User: The target is a LuxR family two component transcriptional regulator from Gracilibacillus halophilus.
Target sequence: MKTTVVIADDQQMICDGLEVILMMEGDFEVLGSFQNGQDVIDFVQTQQPDVILMDIRMPGIGGIAATHQIKQMHPSIKIIMLTTFSQDEYMLEALKSGANGYILKDAGKGQLISSIRHSLSGQVFIPEKLQPALIEQLNHTDIKLYPYKTPLTSVGFI
Starting nanobody, the first reference, numbered sequentially: EVQLVESGGGLVQAGESLRLSCAASGSISSGAIFGWYRQPPGKQREGVAAIYDNGSTEYAESVKGRFAISKANAKNTVYLQMNSLRPEDTAVYYCKVFTPGGTYWGQGTQVTVSS

The predicted pose of the binder on its target:
């Protein structure tokens, strides 16, 4: 069975590039792509993907708010945030909303696929470049996450 | 608005080759991505090959080394050279283009590979 994926990013070119990458892997099916959070919320009411790739900033309902709403309705859906390095300040808020991982938009095909597979196994995936910012944010909260380094350029947290 | 017309499908024996063409009409802006997709009988549509505006390519693992995507920018035409065909390659093959203005599908062309 193929892993079902929904893509949400207000930049159509990002959605198109991600769809090409996923559809060539053979074990993924892209159910749809959407350019705002409300359309993703509406879609999920009728059809639940295994994974959502969710842009943090979109017009209207943003990715963090959409993640929160979707996780309340369907906690089994895995949601991986799409972000740039400059958006790392939202990382803790996204995790509190239920996000299962992060991927940088400039990450390679391997990191994208690895992030999806780690999130499906129940692991929280945070890119190595973003770990220092997450640790700093955790030092100012009560939430406890214990980062776990891998030998690759990507990291799974347990 | 873009229209895509596939051609070159047909019935061939295993081990033979076919070349599919996808002619695009209308205005295609820079940054477009062309892809070939296929729908095997009774199965979901799957990706086969893609070519980006800068000429780089992606292939499904099942066709890598046997299929080659290329484009002739002056003709707005994308090709899929399919070598060493197998019965498993039997499908309706679709051309797709991703543009800033939207995505567009062709009508499909049947490829049937007999053993």
The structures here are computed, and every change in binding is a prediction, not a measurement. First mutant: Ile33 to Phe, Tyr52 to Arg, Phe98 to His and Thr99 to Lys. Do these swaps favour binding or disfavour it?

Expert: They are predicted to disfavour it, strongly, so the reference stays. In the reference, Phe98 in CDR3 rests against the target's Asp16, Glu19 and Val20, while Ile33 (CDR1), Tyr52 (CDR2) and Thr99 (CDR3) make only light contact. With all four changed, the model finds no dependable placement. Losing the greasy Phe98 ring may matter, but the four swaps can't be separated.

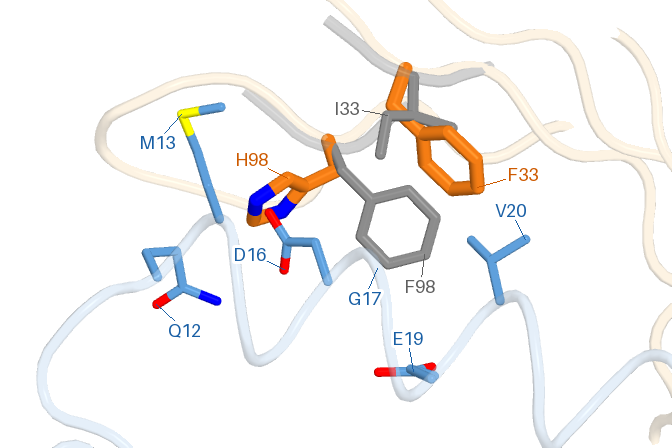
Close-up of Phe98 to His and Ile33 to Phe, laid onto the earlier pose, with the old side chains gray, the new ones orange and the target's Gln12, Met13, Asp16, Gly17, Glu19 and Val20 blue. In every panel, a dashed line is a polar contact in that particular model; the discussion ignores those that don't recur across predictions.

User: Next, Gly31 to Ile in CDR1, with Tyr52 to Trp, Asn54 to Asp and Glu58 to Leu in CDR2. Does this mutant hold on to the target more tightly?

Expert: Seemingly yes, by prediction, and it becomes the reference. Glu58 had a salt bridge with the target's Lys109. Leu58 gives that up and lies against Ile21, Met24 and Lys109 instead. Trp52 now sits firmly on Val20, where Tyr52 only grazed it, and the unchanged Ile33 settles on Asp16 and Val20. Positions 31 and 54 touch nothing steadily. The likely gain is more nonpolar contact, though the swaps came together.

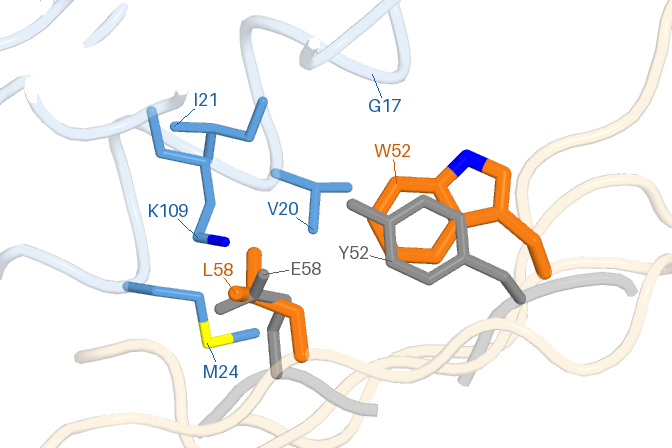
Close-up of Glu58 to Leu and Tyr52 to Trp, with the target's Gly17, Val20, Ile21, Met24 and Lys109.

User: On that reference, take Ala50 to Phe, Leu58 to Gly and Tyr59 to Met in CDR2, plus Phe98 to Asp in CDR3. Could they weaken the interaction with the target?

Expert: Yes, the predicted loss is large, and the reference stands. Leu58 was covering Ile21, Met24 and Lys109, and Phe98 was covering Asp16, Glu19 and Val20; Ala50 and Tyr59 had only light contacts. The mutant has no pose the model trusts. Asp98 would probably put a negative charge near two target acids, but its share of the loss is unknown.

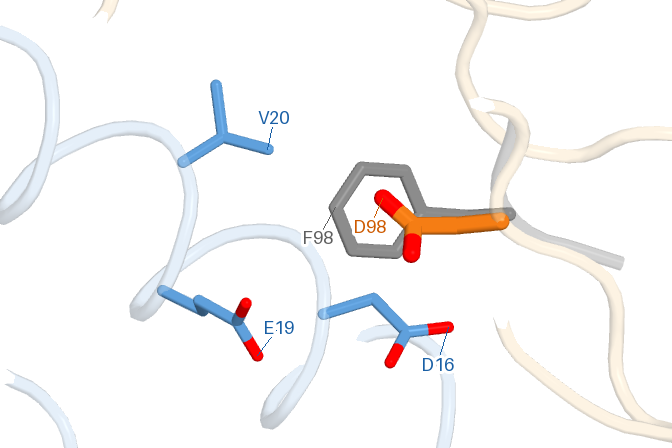
Close-up of Phe98 to Asp, laid onto the earlier pose, with the target's Asp16, Glu19 and Val20.

User: A single swap now, Thr99 to Gln in CDR3. Does it favour binding or disfavour it?

Expert: It is predicted to disfavour it, again by a wide margin, so the reference is unchanged. Thr99 has no steady contact with the target, and the Gln99 mutant yields no reliable pose. The contacts don't explain why so modest a swap costs so much.

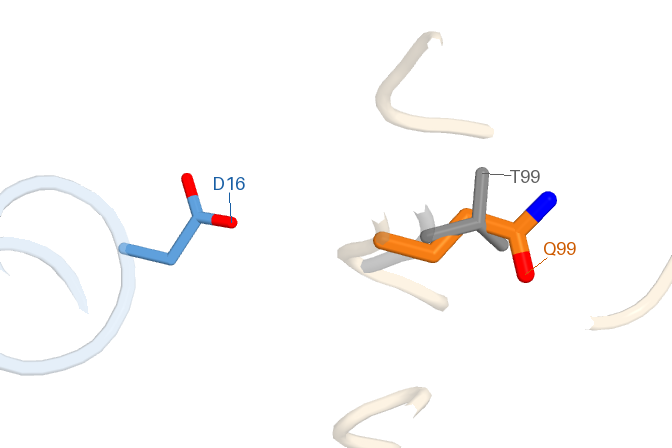
Close-up of Thr99 to Gln, laid onto the earlier pose, with the target's Asp16.

User: What about Ile31 to Asp, Asp54 to Asn, Leu58 to Glu and Thr103 to Ser together? Does the mutant hold on more tightly?

Expert: Seemingly not; its grip is predicted to loosen, and the reference is kept. Glu58 rests on Met24 but loses Ile21 and Lys109, and no salt bridge to Lys109 returns. Ile33 trades Val20 for Met13. Trp52 gains Ile21, and framework Gln44 gains a hydrogen bond to Lys2. Asp31 only brushes Met13, while positions 54 and 103 stay idle. A charged side chain probably suits the greasy surface near Ile21 less well than leucine, though four swaps share the result.

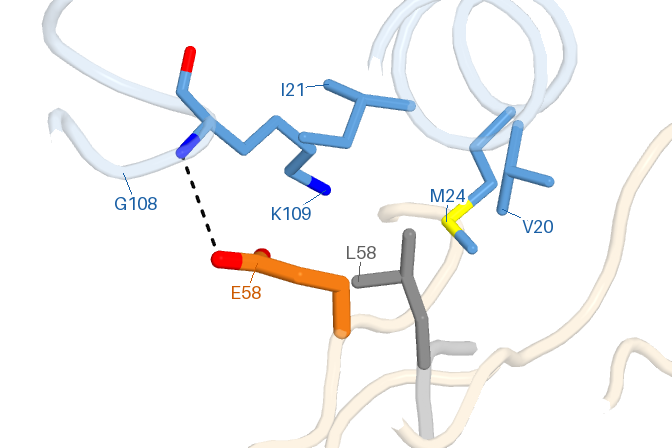
Close-up of Leu58 to Glu, with the target's Val20, Ile21, Met24, Gly108 and Lys109.

User: Then Trp52 to Phe in CDR2 with Phe98 to Arg in CDR3. Could this pair weaken the interaction?

Expert: Yes, it is expected to weaken it greatly, so the reference holds. Trp52 sat on Val20, and Phe98 on Asp16, Glu19 and Val20. With both replaced, no confident arrangement emerges. Both swaps alter aromatic contacts with Val20, which may be the trouble, but this mutant can't say which matters more.

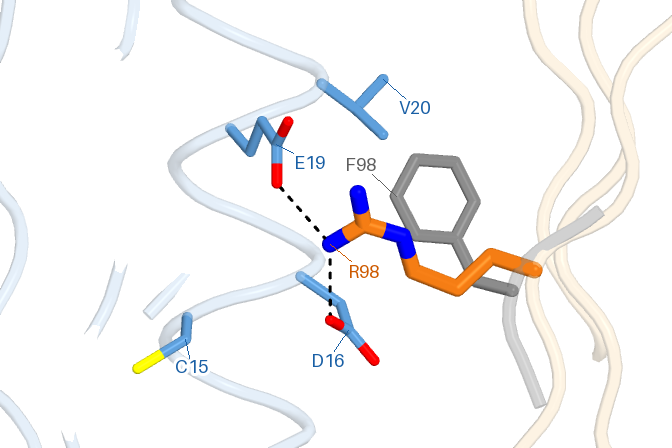
Close-up of Phe98 to Arg, with the target's Cys15, Asp16, Glu19 and Val20.

User: Thr103 to Lys, alone, in CDR3. Does it favour binding or disfavour it?

Expert: It is predicted to favour it, and this mutant is the new reference. Thr103 had no steady contact; Lys103 forms a salt bridge with the target's Glu19. Gln44 also gains a hydrogen bond to Lys2. Opposite charges meeting at Glu19 are the probable reason.

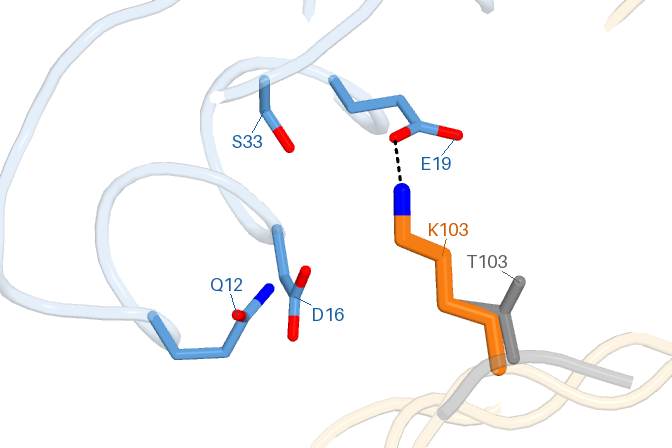
Close-up of Thr103 to Lys, with the target's Gln12, Asp16, Glu19 and Ser33.

User: From there, Ile33 to Val, Leu58 to Gln, Phe98 to Leu and Lys103 to Ile. Does this mutant hold on to the target more tightly?

Expert: Seemingly not; its predicted grip loosens badly, and the reference remains. Gln58 does gain hydrogen bonds, to the backbone of Ile21 and to Glu25. But Val33 only skims Val20, Leu98 keeps Asp16 alone, and Ile103 touches Asp16 without the salt bridge to Glu19. The whole pose shifts, and Gly47 loses its backbone bond with Met23. The new polar contacts probably don't repay the lost nonpolar and charged ones.

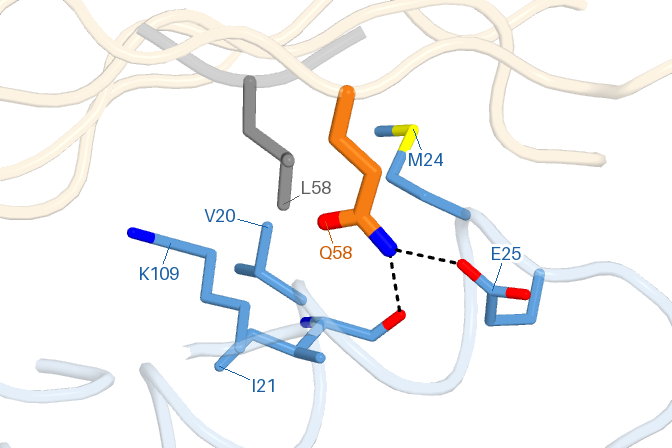
Close-up of Leu58 to Gln, with the target's Val20, Ile21, Met24, Glu25 and Lys109.

User: Phe98 to Trp by itself. Could it weaken the interaction with the target?

Expert: Yes, it likely does, according to the prediction, so the reference stays put. Trp98 still covers Asp16 and Val20 but loses Glu19, and the backbone bond between Gly47 and Met23 disappears. The larger ring is perhaps a poorer fit here, even though it stays aromatic.

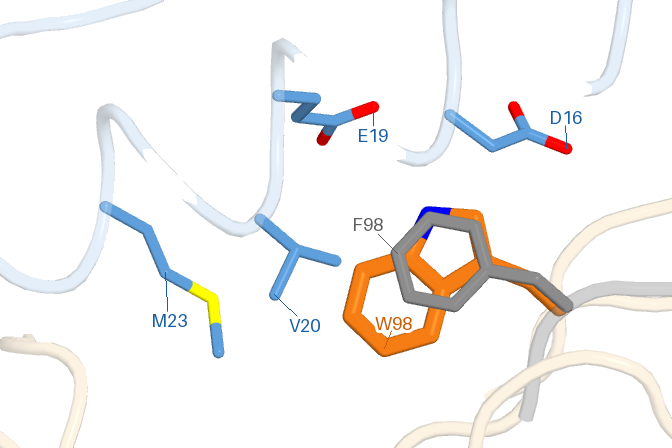
Close-up of Phe98 to Trp, with the target's Asp16, Glu19, Val20 and Met23.

User: And Phe98 to Trp combined with Lys103 to His? Does the pair favour binding or disfavour it?

Expert: The prediction is that it disfavours it, and the reference carries on. Trp98 again keeps Asp16 and Val20 without Glu19. His103 swaps the salt bridge with Glu19 for a hydrogen bond to Asp16. Lys96, though unchanged, loses its own salt bridge with Glu19, and the Gly47 bond to Met23 goes too. Leu58 gains Val20. Weaker charge pairing at Glu19 plausibly contributes.

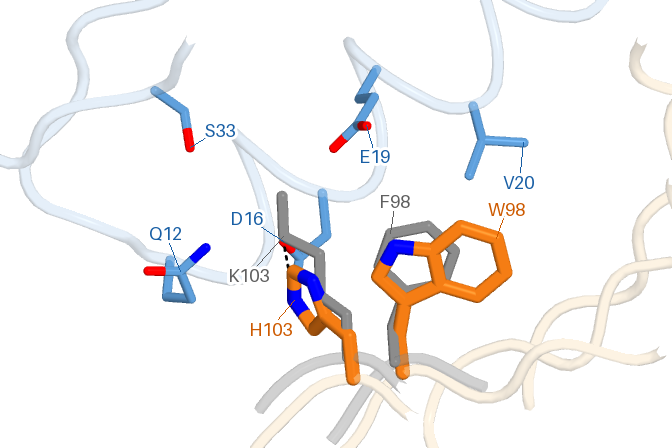
Close-up of Phe98 to Trp and Lys103 to His, with the target's Gln12, Asp16, Glu19, Val20 and Ser33.

User: Thr99 to Gln with Lys103 to His, then. Does this mutant hold on more tightly?

Expert: Seemingly not; a looser grip is predicted, and the reference is retained. His103 again bonds to Asp16 rather than pairing with Glu19, and Gln99 makes only slight contact with Met13 and Asp16. Ile33 and Pro100 gain Met13, and Trp52 gains Phe157, while Ile33 leaves Val20 and Gln44 loses Lys2. The lost salt bridge may outweigh those gains, but position 99 could also be responsible.

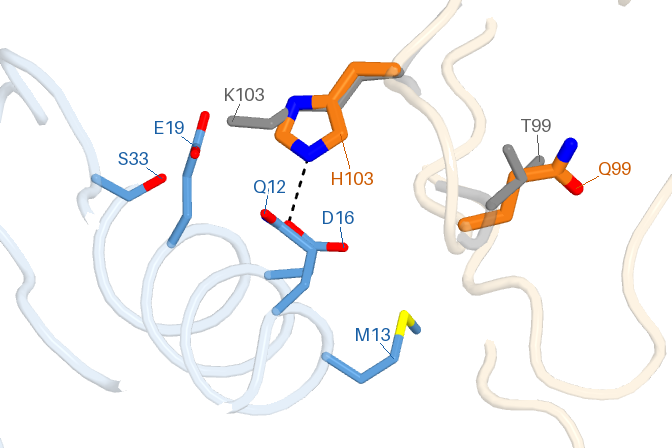
Close-up of Lys103 to His and Thr99 to Gln, with the target's Gln12, Met13, Asp16, Glu19 and Ser33.

User: Four swaps: Asp53 to Ser, Leu58 to Glu, Thr99 to Gln and Lys103 to Ser. Could they weaken the interaction?

Expert: Yes, that is the expected result, and the reference survives. Glu58 keeps only faint contact with Met24 and Lys109, Ser103 reaches nothing steadily, and Phe98 loses Glu19. Gln99 still has only light contacts, and position 53 has none before or after. Ile33 moves from Val20 to Met13, which Pro100 also meets, and Trp52 gains Ile21. Losing both leucine's greasy contact and lysine's charge probably hurts, in proportions unknown.

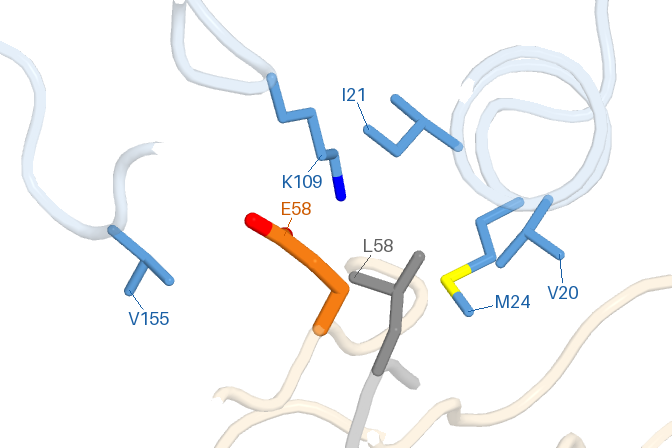
Close-up of Leu58 to Glu, with the target's Val20, Ile21, Met24, Lys109 and Val155.

User: Lys96 to Val, on its own in CDR3. Does it favour binding or disfavour it?

Expert: It is predicted to disfavour it, so the reference doesn't change. Lys96 holds a salt bridge with Glu19; Val96 has no steady contact. Phe98 also loses Glu19, and Gln44 loses Lys2. Valine carries no charge to answer Glu19, which is the likely cause.

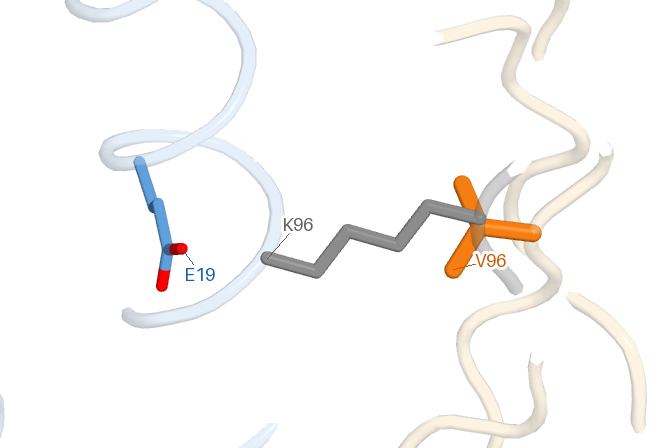
Close-up of Lys96 to Val, with the target's Glu19.

User: Phe98 to Arg, this time alone. Does the mutant hold on to the target more tightly?

Expert: Seemingly not; the predicted loss is large, and the reference stays. Arg98 forms a salt bridge with Asp16 and touches Gln12, but gives up Phe98's contacts with Glu19 and Val20. One new charge pair apparently doesn't make up for the lost aromatic surface.

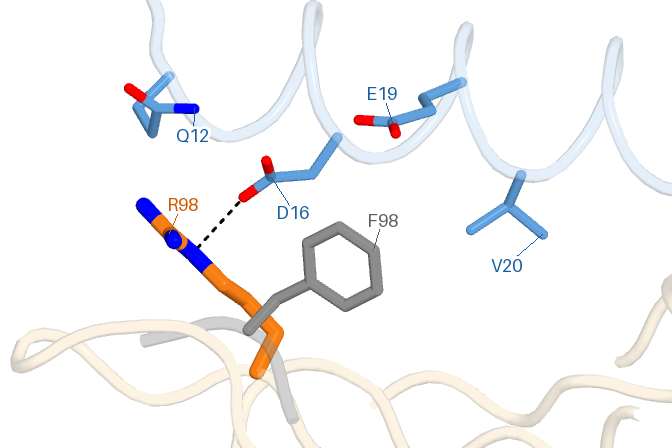
Close-up of Phe98 to Arg, with the target's Gln12, Asp16, Glu19 and Val20.

User: Ile33 to Asp in CDR1 and Phe98 to Gly in CDR3. Could these weaken the interaction?

Expert: Yes, severely, by prediction, and the reference is kept. Ile33 and Phe98 both lie against Asp16 and Val20, and Phe98 also reaches Glu19. Without them the model can't place the binder with confidence. Two nonpolar contacts are removed at once, a plausible cause, though neither swap is isolated.

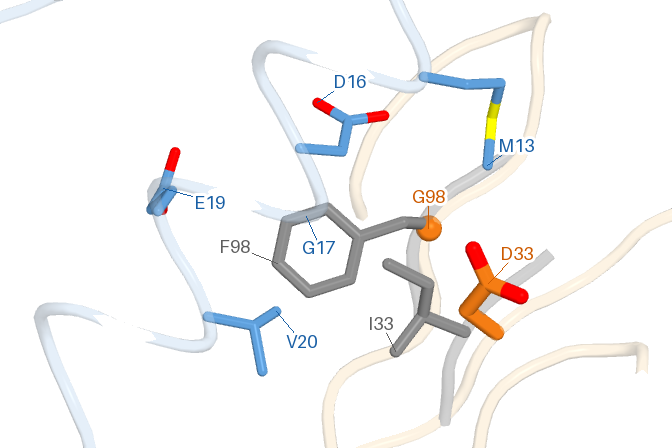
Close-up of Ile33 to Asp and Phe98 to Gly, laid onto the earlier pose, with the target's Met13, Asp16, Gly17, Glu19 and Val20.

User: Ser56 to Asp in CDR2 with Phe98 to Tyr in CDR3. Do they favour binding or disfavour it?

Expert: They are predicted to favour it, and this mutant takes over as the reference. Tyr98 keeps Phe98's contacts with Asp16, Glu19 and Val20 and adds a hydrogen bond to Glu19. Gln44 loses its bond to Lys2, and position 56 has no steady contact either way. Tyrosine's added polar group is the likelier source of the gain, but Asp56 wasn't tested apart from it.

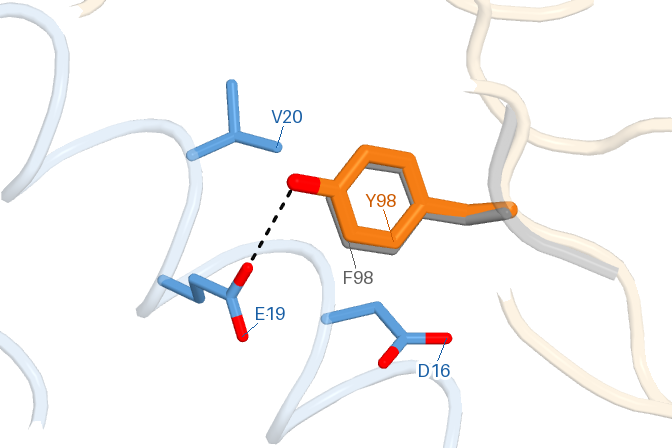
Close-up of Phe98 to Tyr, with the target's Asp16, Glu19 and Val20.

User: Which design is best overall, and what does this target want from a binder?

Expert: The last mutant is the best, with predicted binding far stronger than the starting nanobody's.
Final sequence: EVQLVESGGGLVQAGESLRLSCAASGSISSIAIFGWYRQPPGKQREGVAAIWDDGDTLYAESVKGRFAISKANAKNTVYLQMNSLRPEDTAVYYCKVYTPGGKYWGQGTQVTVSS

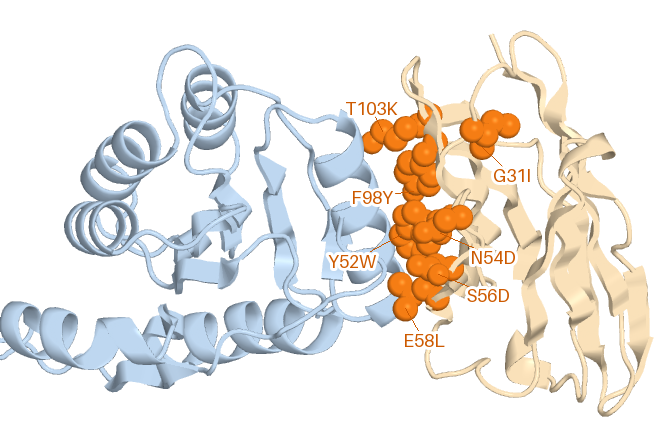
The whole final complex, with the target pale blue, the binder pale orange and the side chains that differ from the start shown as orange spheres.

The predictions favour lysines facing the target's Glu19. Lys103 helped when added alone, and losing Lys96 alone hurt; both pair with Glu19 in the final model. His, Ser and Ile at 103 appeared only in weaker mutants, always beside other swaps.

Position 98 wants an aromatic ring of the right size, touching Asp16, Glu19 and Val20. Tyr looks best, with the caveat about Asp56. Trp and Arg each lost ground alone, and His, Asp, Leu and Gly did so in company.

Around Val20, Ile21 and Met24, nonpolar side chains seem to suit: Ile33, Trp52 and Leu58. The evidence is softer here, since these positions changed only in groups. Still, Gly, Glu and Gln at 58 all came with losses after Leu arrived. In the framework, Tyr37 and the backbone of Gly47 meet Met23 and are worth preserving.

Avoid giving up greasy contact for a lone polar bond, and leave Thr99 alone: Gln there was costly for reasons the contacts don't show. One loose end is framework Lys64, which sits near the target's Lys109, a like charge that may work against binding.